Minibinder substitutions against a Thermoprotei helix-turn-helix domain protein

The target was a helix-turn-helix domain protein from Thermoprotei.

Target sequence: MSSRKKLPDYVIDAVSKRIAGDILLSDEPGKYIRKWREIYGLGQIDVARLMGVSYSVLSDYERGKRAAGRSFIRKFILALMKYDSERGWIVTRRIARLLSIYIEGILDIGEFREPLRLDDLVTMVKGILLTSNIEHRPILGYTVLDSVATIQSITANEFVRILGATSDRVVVFTNITRGRSVMVATRVSPVKPSVIVLHGIKKVDPLAIRIGDIENIPLIQSTIDIEEVIKSFRQRSLI

Starting binder: HRRRSRRSRRALARFRRQFQRFLRGLGPNNNADSISSFLVLFFQFDDSFGDDDDFSDELLDYADAFIRALRR

This is the structural model for those sequences.
Amino acid sequence: MSSRKKLPDYVIDAVSKRIAGDILLSDEPGKYIRKWREIYGLGQIDVARLMGVSYSVLSDYERGKRAAGRSFIRKFILALMKYDSERGWIVTRRIARLLSIYIEGILDIGEFREPLRLDDLVTMVKGILLTSNIEHRPILGYTVLDSVATIQSITANEFVRILGATSDRVVVFTNITRGRSVMVATRVSPVKPSVIVLHGIKKVDPLAIRIGDIENIPLIQSTIDIEEVIKSFRQRSLI
Amino acid sequence: HRRRSRRSRRALARFRRQFQRFLRGLGPNNNADSISSFLVLFFQFDDSFGDDDDFSDELLDYADAFIRALRR
């Protein structure tokens, strides 16, 4: 049974950015503020309370009598997200699916503030480098995949998009047995990660290492808690 | 070099038949669909091997044959 109360941080971030963009880029920001409040099923009084402003202040923003700046937009989004988080992310998850943001199997995705060095990556995941070749394409971001769920549940278009999105990044494959299937997936993919982390396995299949060598993709074995890996990556990332 | 059991040889023969059937059914459709279908087939096959068997050459040959079929 999957946890119905957990939503990956990258999903929350992307929906929040969509709300912010709708408001900021609109000629009628107040109408978008009202629209998003109504999508979350909240009355003006409820949102004002969550934001720590008076009802009349929120009403002024929705009617366009106040200009919605950075501080207001941030507080408004945080109020919506706080409310929805207490209700199992029902609305945020629905929006993420409609926008094609949420893909079952992605545990996190992000962009590093600076390109990551291979030796720093090995240290961050407390890993072991499995391949002798250390040349690689830039590591500009990361994707963490639950490999079984990803292979069995995503559509073909989503699968290619996930691998296509990983070109200049490290991909962490977790919930794997020997790494053979995920490396075969890498071999047949038209777009390849810069570096791969094989997470949570005791014995790496020789074919996996061989594919890493053929593709000139460094492989790292890591066994620390996956949430520790994600935390380390997010500390180096743009929010 | 390579080590093989009777069980693993039967699994490989079964995979070869299924892979050949898969290739014959492969249309000019979306490459993403073809990749996903190949991986589902390969994942099912991967469960058939013992931990110590090494079919790396054969498995790589099949992956490469699939890549060639996509390019035609």

Every structure and binding outcome here was computed, and none was measured.

The first mutant, D46Y in binder helix 2, was checked computationally and looked like a downgrade from the starting design. D46 had made a salt bridge with target R180 and a hydrogen bond to target S181. Tyrosine only lay against R180, which suggests that a neutral ring was a poor exchange for the carboxylate.

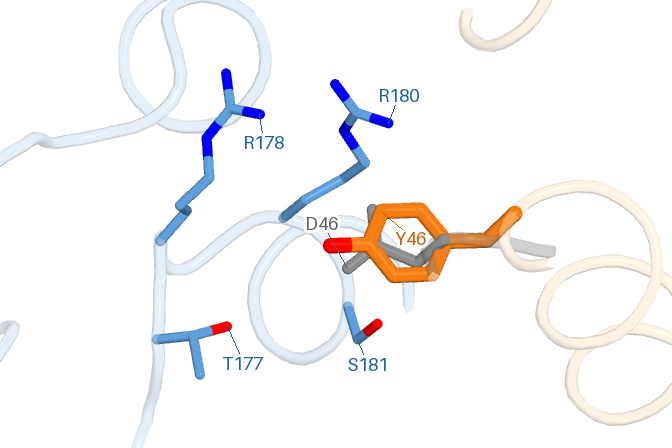
D46Y with target T177, R178, R180 and S181, showing the old side chain in gray, the new one in orange and target residues in blue. Here and below, any dashes link polar atoms that lie close in one sampled model; some don't hold up in repeat predictions, and the text doesn't count them.

For the loop mutant G50A, predicted binding deteriorated. Glycine had only grazed target R178, whereas alanine made a backbone hydrogen bond to it. Other contacts appeared too, although binder F42 lost target R180. The contacts left the decline unexplained; the loop may need glycine's flexibility.

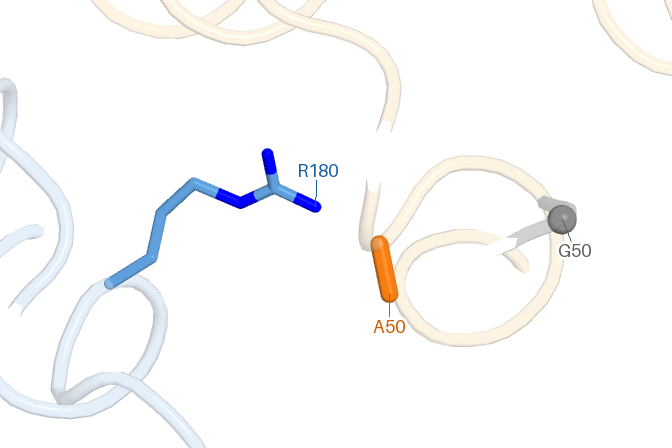
G50A near target R180, with the old binder laid onto the new pose.

The N30F and D64E substitutions together seemed to hurt modelled binding. Loop position 30 had no lasting target contact with either side chain, and E64 in helix 3 kept the salt bridge to target R187. Polar contacts were even gained elsewhere, so the interface offered no clear cause.

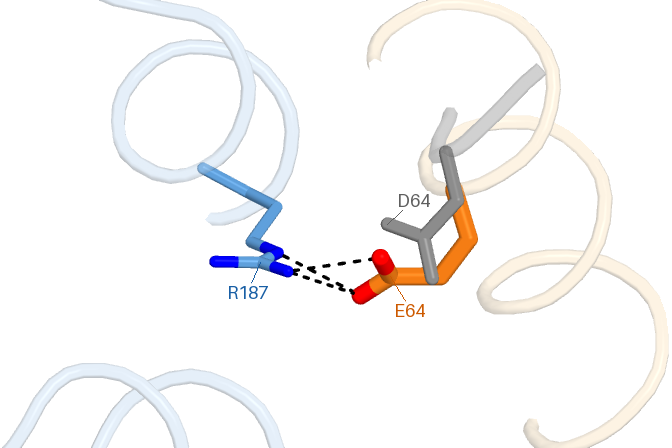
D64E with target R187.

The F42L and D64K pair was predicted to underperform the starting design by a wide margin. In helix 2, F42 had spanned target R180, S181 and V184, while the smaller leucine reached only V184. K64 replaced the salt bridge to target R187 with a positive charge beside that arginine, and binder L60 lost target I214. Either substitution could have been costly.

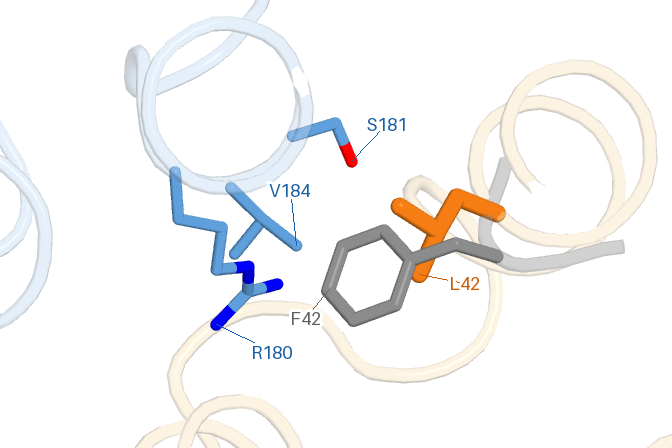
F42L with target R180, S181 and V184.

When modelled, L39I with L60D looked like a downgrade. I39 in helix 2 kept target A185 and V188 and added F159. D60 in helix 3 gave up leucine's contact with target I214 for salt bridges to R187 and R210 and a contact with L207, which binder L59 no longer held. The new charge pairs may not have repaid the lost hydrophobic packing, though neither substitution was tested alone.

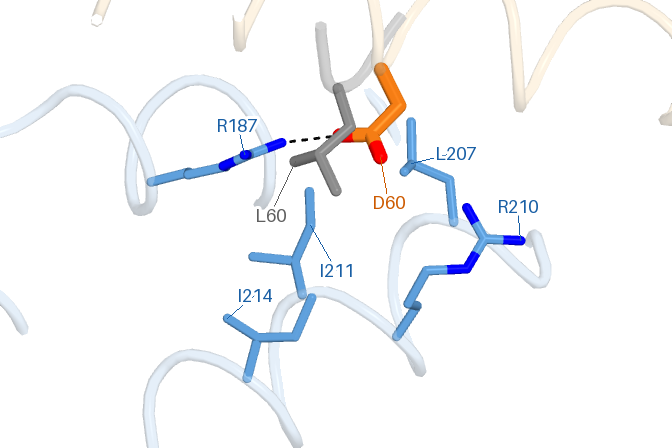
L60D with target R187, L207, R210, I211 and I214.

For the mutant carrying L23I and V40Q, predicted binding improved. Position 23 in helix 1 made no consistent target contact before or after, and position 40 in helix 2 went from none to brushing target I151. Binder D46 and G50 gained backbone hydrogen bonds to target R180, and binder D53 settled against target P206, so the benefit may have been indirect. Both substitutions were carried forward in what became the current lead.

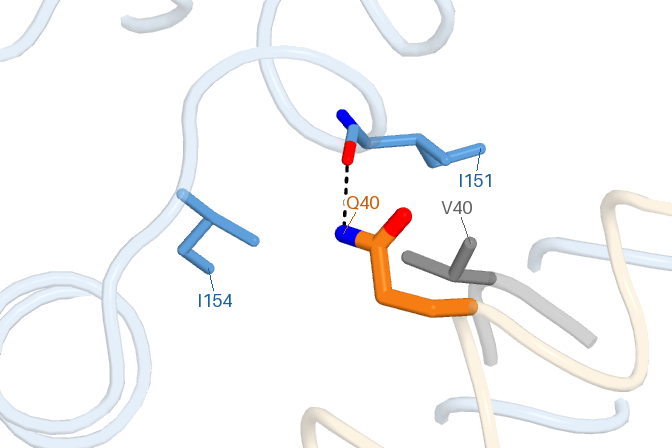
V40Q with target I151 and I154.

Combining F43A and S56L seemed to weaken predicted binding. F43 in helix 2 had rested on target I151 and S181, but alanine hardly reached I151. In helix 3, L56 kept serine's contact with target L207 and added P206, which binder D53 lost. Removing the ring was a plausible cost, as was the loss of contact between binder L39 and target V188.

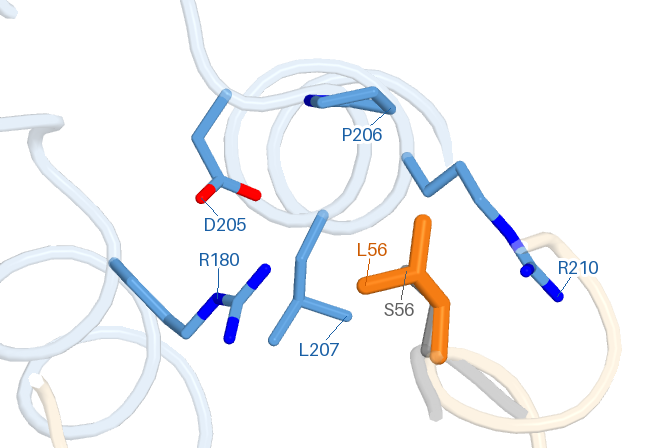
S56L with target R180, D205, P206, L207 and R210.

Against the current lead, D46S with F66Y fell far short in the predictions. S46 hydrogen-bonded to target R180 but lacked aspartate's salt bridge and its bond to target S181. Y66 in helix 3 sat on target V188 as phenylalanine had. Taken with D46Y, this pointed to a need for negative charge at position 46, although F66Y may have contributed.

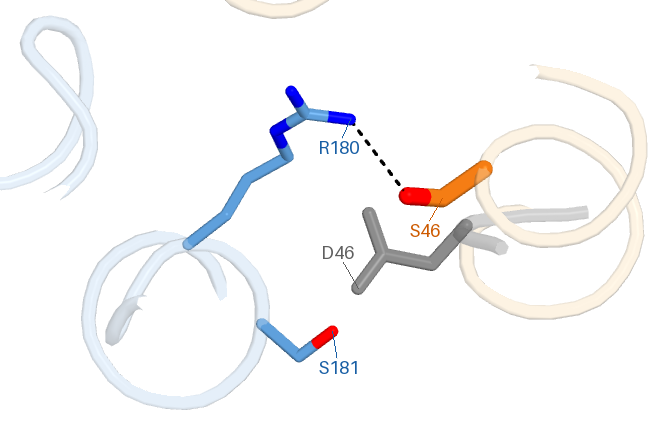
D46S with target R180 and S181.

A computational check of I35K with D57E suggested a large downgrade. Position 35 in helix 2 still only skimmed target V188 and P190, and E57 in helix 3 preserved the salt bridge to target R210. Elsewhere, binder D53 came close to the like-charged target D205, and binder F42 and L59 lost target R180 and L207, respectively. Those shifts, or a lysine beside a nonpolar patch, might account for the drop.

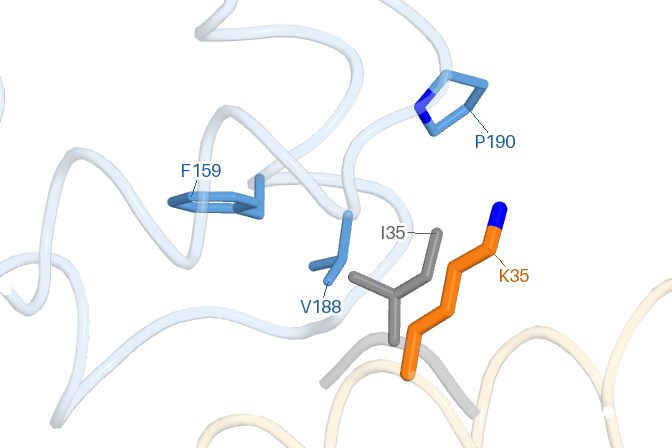
I35K with target F159, V188 and P190.

With D33N and I67R, binding was expected to deteriorate. N33 in helix 2 made glancing contact with target A156, where aspartate had made none that lasted. R67 in helix 3 kept isoleucine's contacts with target R187 and V188 and added a hydrogen bond to the R187 backbone. It also brought two positive charges together, which may have outweighed that bond.

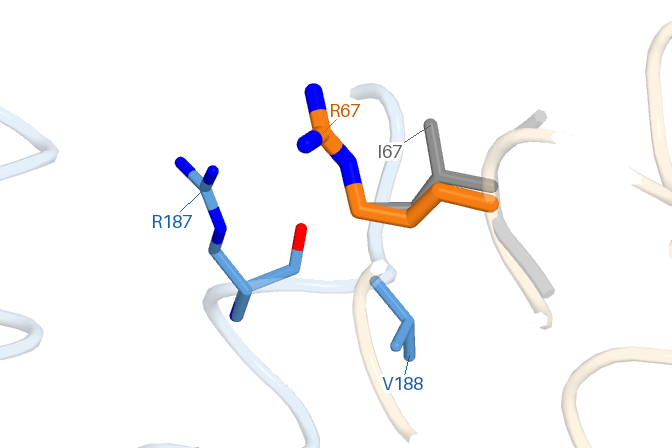
I67R with target R187 and V188.

The I35L substitution seemed to hurt computed binding. Leucine fitted against target A156 and V188, where isoleucine had only lightly met V188 and P190. However, binder L39, one helical turn away, lost target V184 and V188. Closer packing at position 35 apparently came at a neighbor's expense.

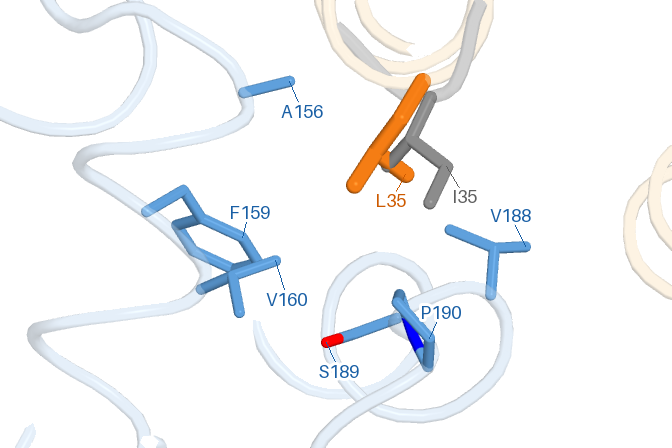
I35L with target A156, F159, V160, V188, S189 and P190.

The L59Q and L60D mutant was predicted to underperform the current lead badly. These helix 3 leucines had covered target L207 and I214, respectively. With both made polar, the binder could not be placed reliably on the target, so no new contacts could be read. This patch likely needs hydrophobic partners.

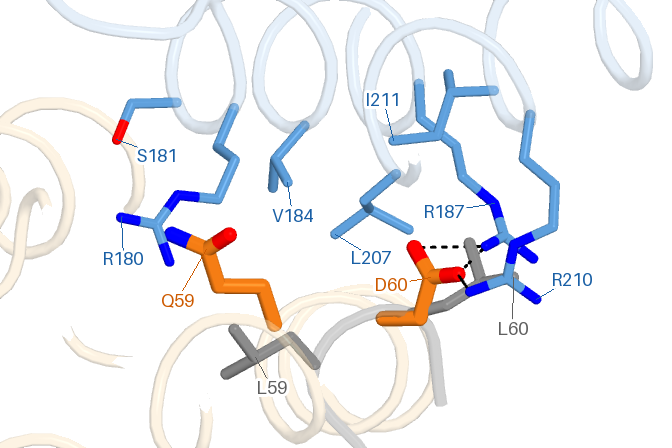
L59Q and L60D with target residues including R187, L207, R210 and I211.

Once modelled, Q44D in helix 2 looked like a downgrade. Neither side chain engaged the target steadily, yet binder D46 and G50 lost their backbone hydrogen bonds to target R180. Aspartate favors helices less than glutamine does and may have unsettled this already acidic stretch.

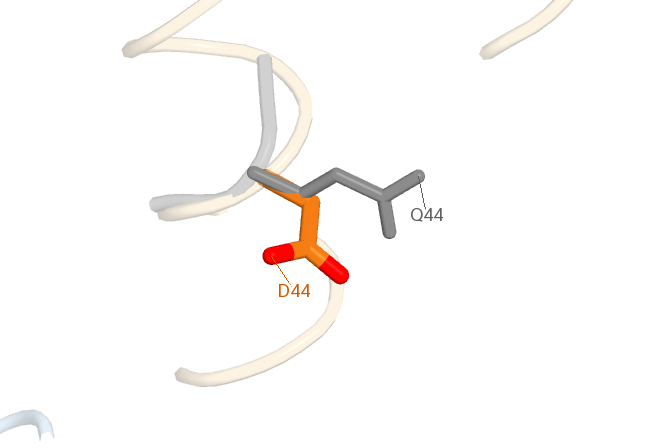
Q44D, with no target residue close enough to be drawn.

For the S36V mutant, predicted binding improved. Serine in helix 2 had scarcely reached target I154, whereas valine nestled against both I154 and F159, plausibly because its branched, nonpolar side chain suited that surface. Binder Q40 also gained a hydrogen bond to the target I154 backbone, binder F42 picked up target S181, and binder F43 exchanged S181 for target Q152. S36V joined L23I and V40Q in the current lead.

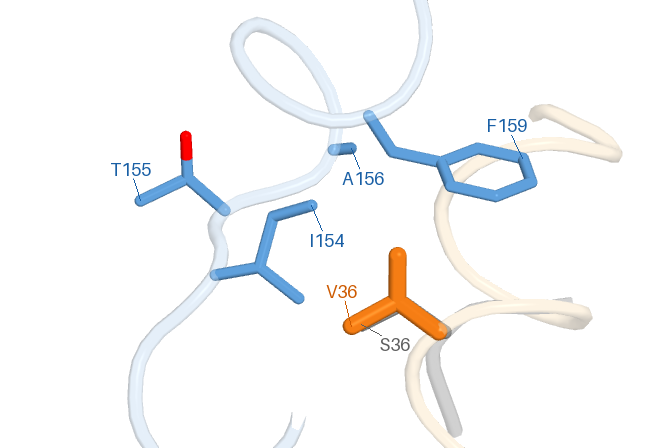
S36V with target I154, T155, A156 and F159.

The L12Y substitution in helix 1 seemed to reduce modelled binding. Neither residue held a contact with the target, so the interface did not explain the result. An effect on the binder's own fold was possible.

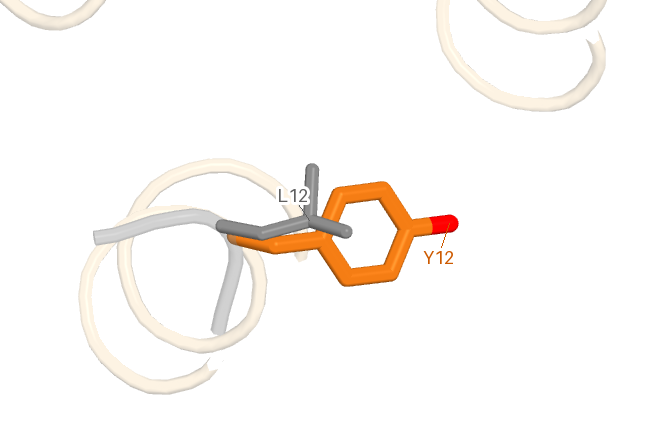
L12Y, with no target residue near enough to be shown.

The best design overall carried L23I, S36V and V40Q. It was predicted to bind far better than the starting design, with a confidently modelled interface.

Final binder: HRRRSRRSRRALARFRRQFQRFIRGLGPNNNADSIVSFLQLFFQFDDSFGDDDDFSDELLDYADAFIRALRR

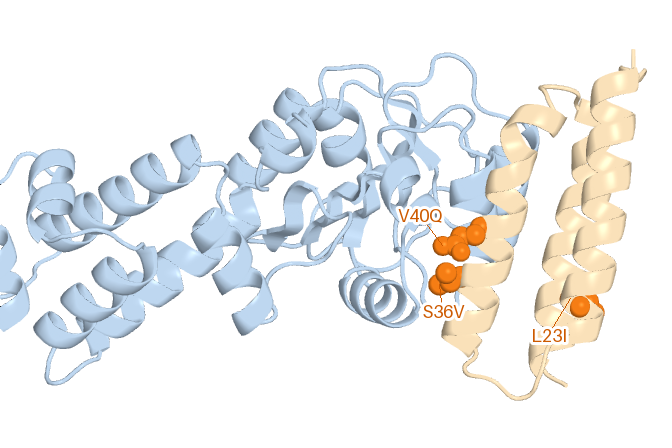
The final complex, with the target in pale blue, the binder in pale orange and the L23I, S36V and V40Q side chains as orange spheres.

The predictions favored a hydrophobic face on binder helices 2 and 3. In helix 2, V36 met target I154 and F159; binder F38, L39 and F42 covered the target helix from R180 to V188; and binder F43 lay on target V148, I151 and Q152. In helix 3, L59 and L60 held target L207 and I214, while binder F66 and I67 met target V188. Around this face, the predictions favored acidic side chains opposite target arginines: most clearly binder D46 at R180, along with D47 and D51 at R178, D57 at R210 and D64 at R187. Binder Q40 supplied an amide for hydrogen bonds to the target backbone at I151 and I154.

The predictions disfavored removing the charge at binder position 46 or replacing G50 with alanine. On the less certain evidence of paired substitutions, they also disfavored shrinking F42 or F43, making L59 and L60 polar, and placing positive charge at binder positions 35, 64 or 67. Added contacts alone were a poor guide, and the favored designs gained them while keeping both the hydrophobic face and the salt bridges.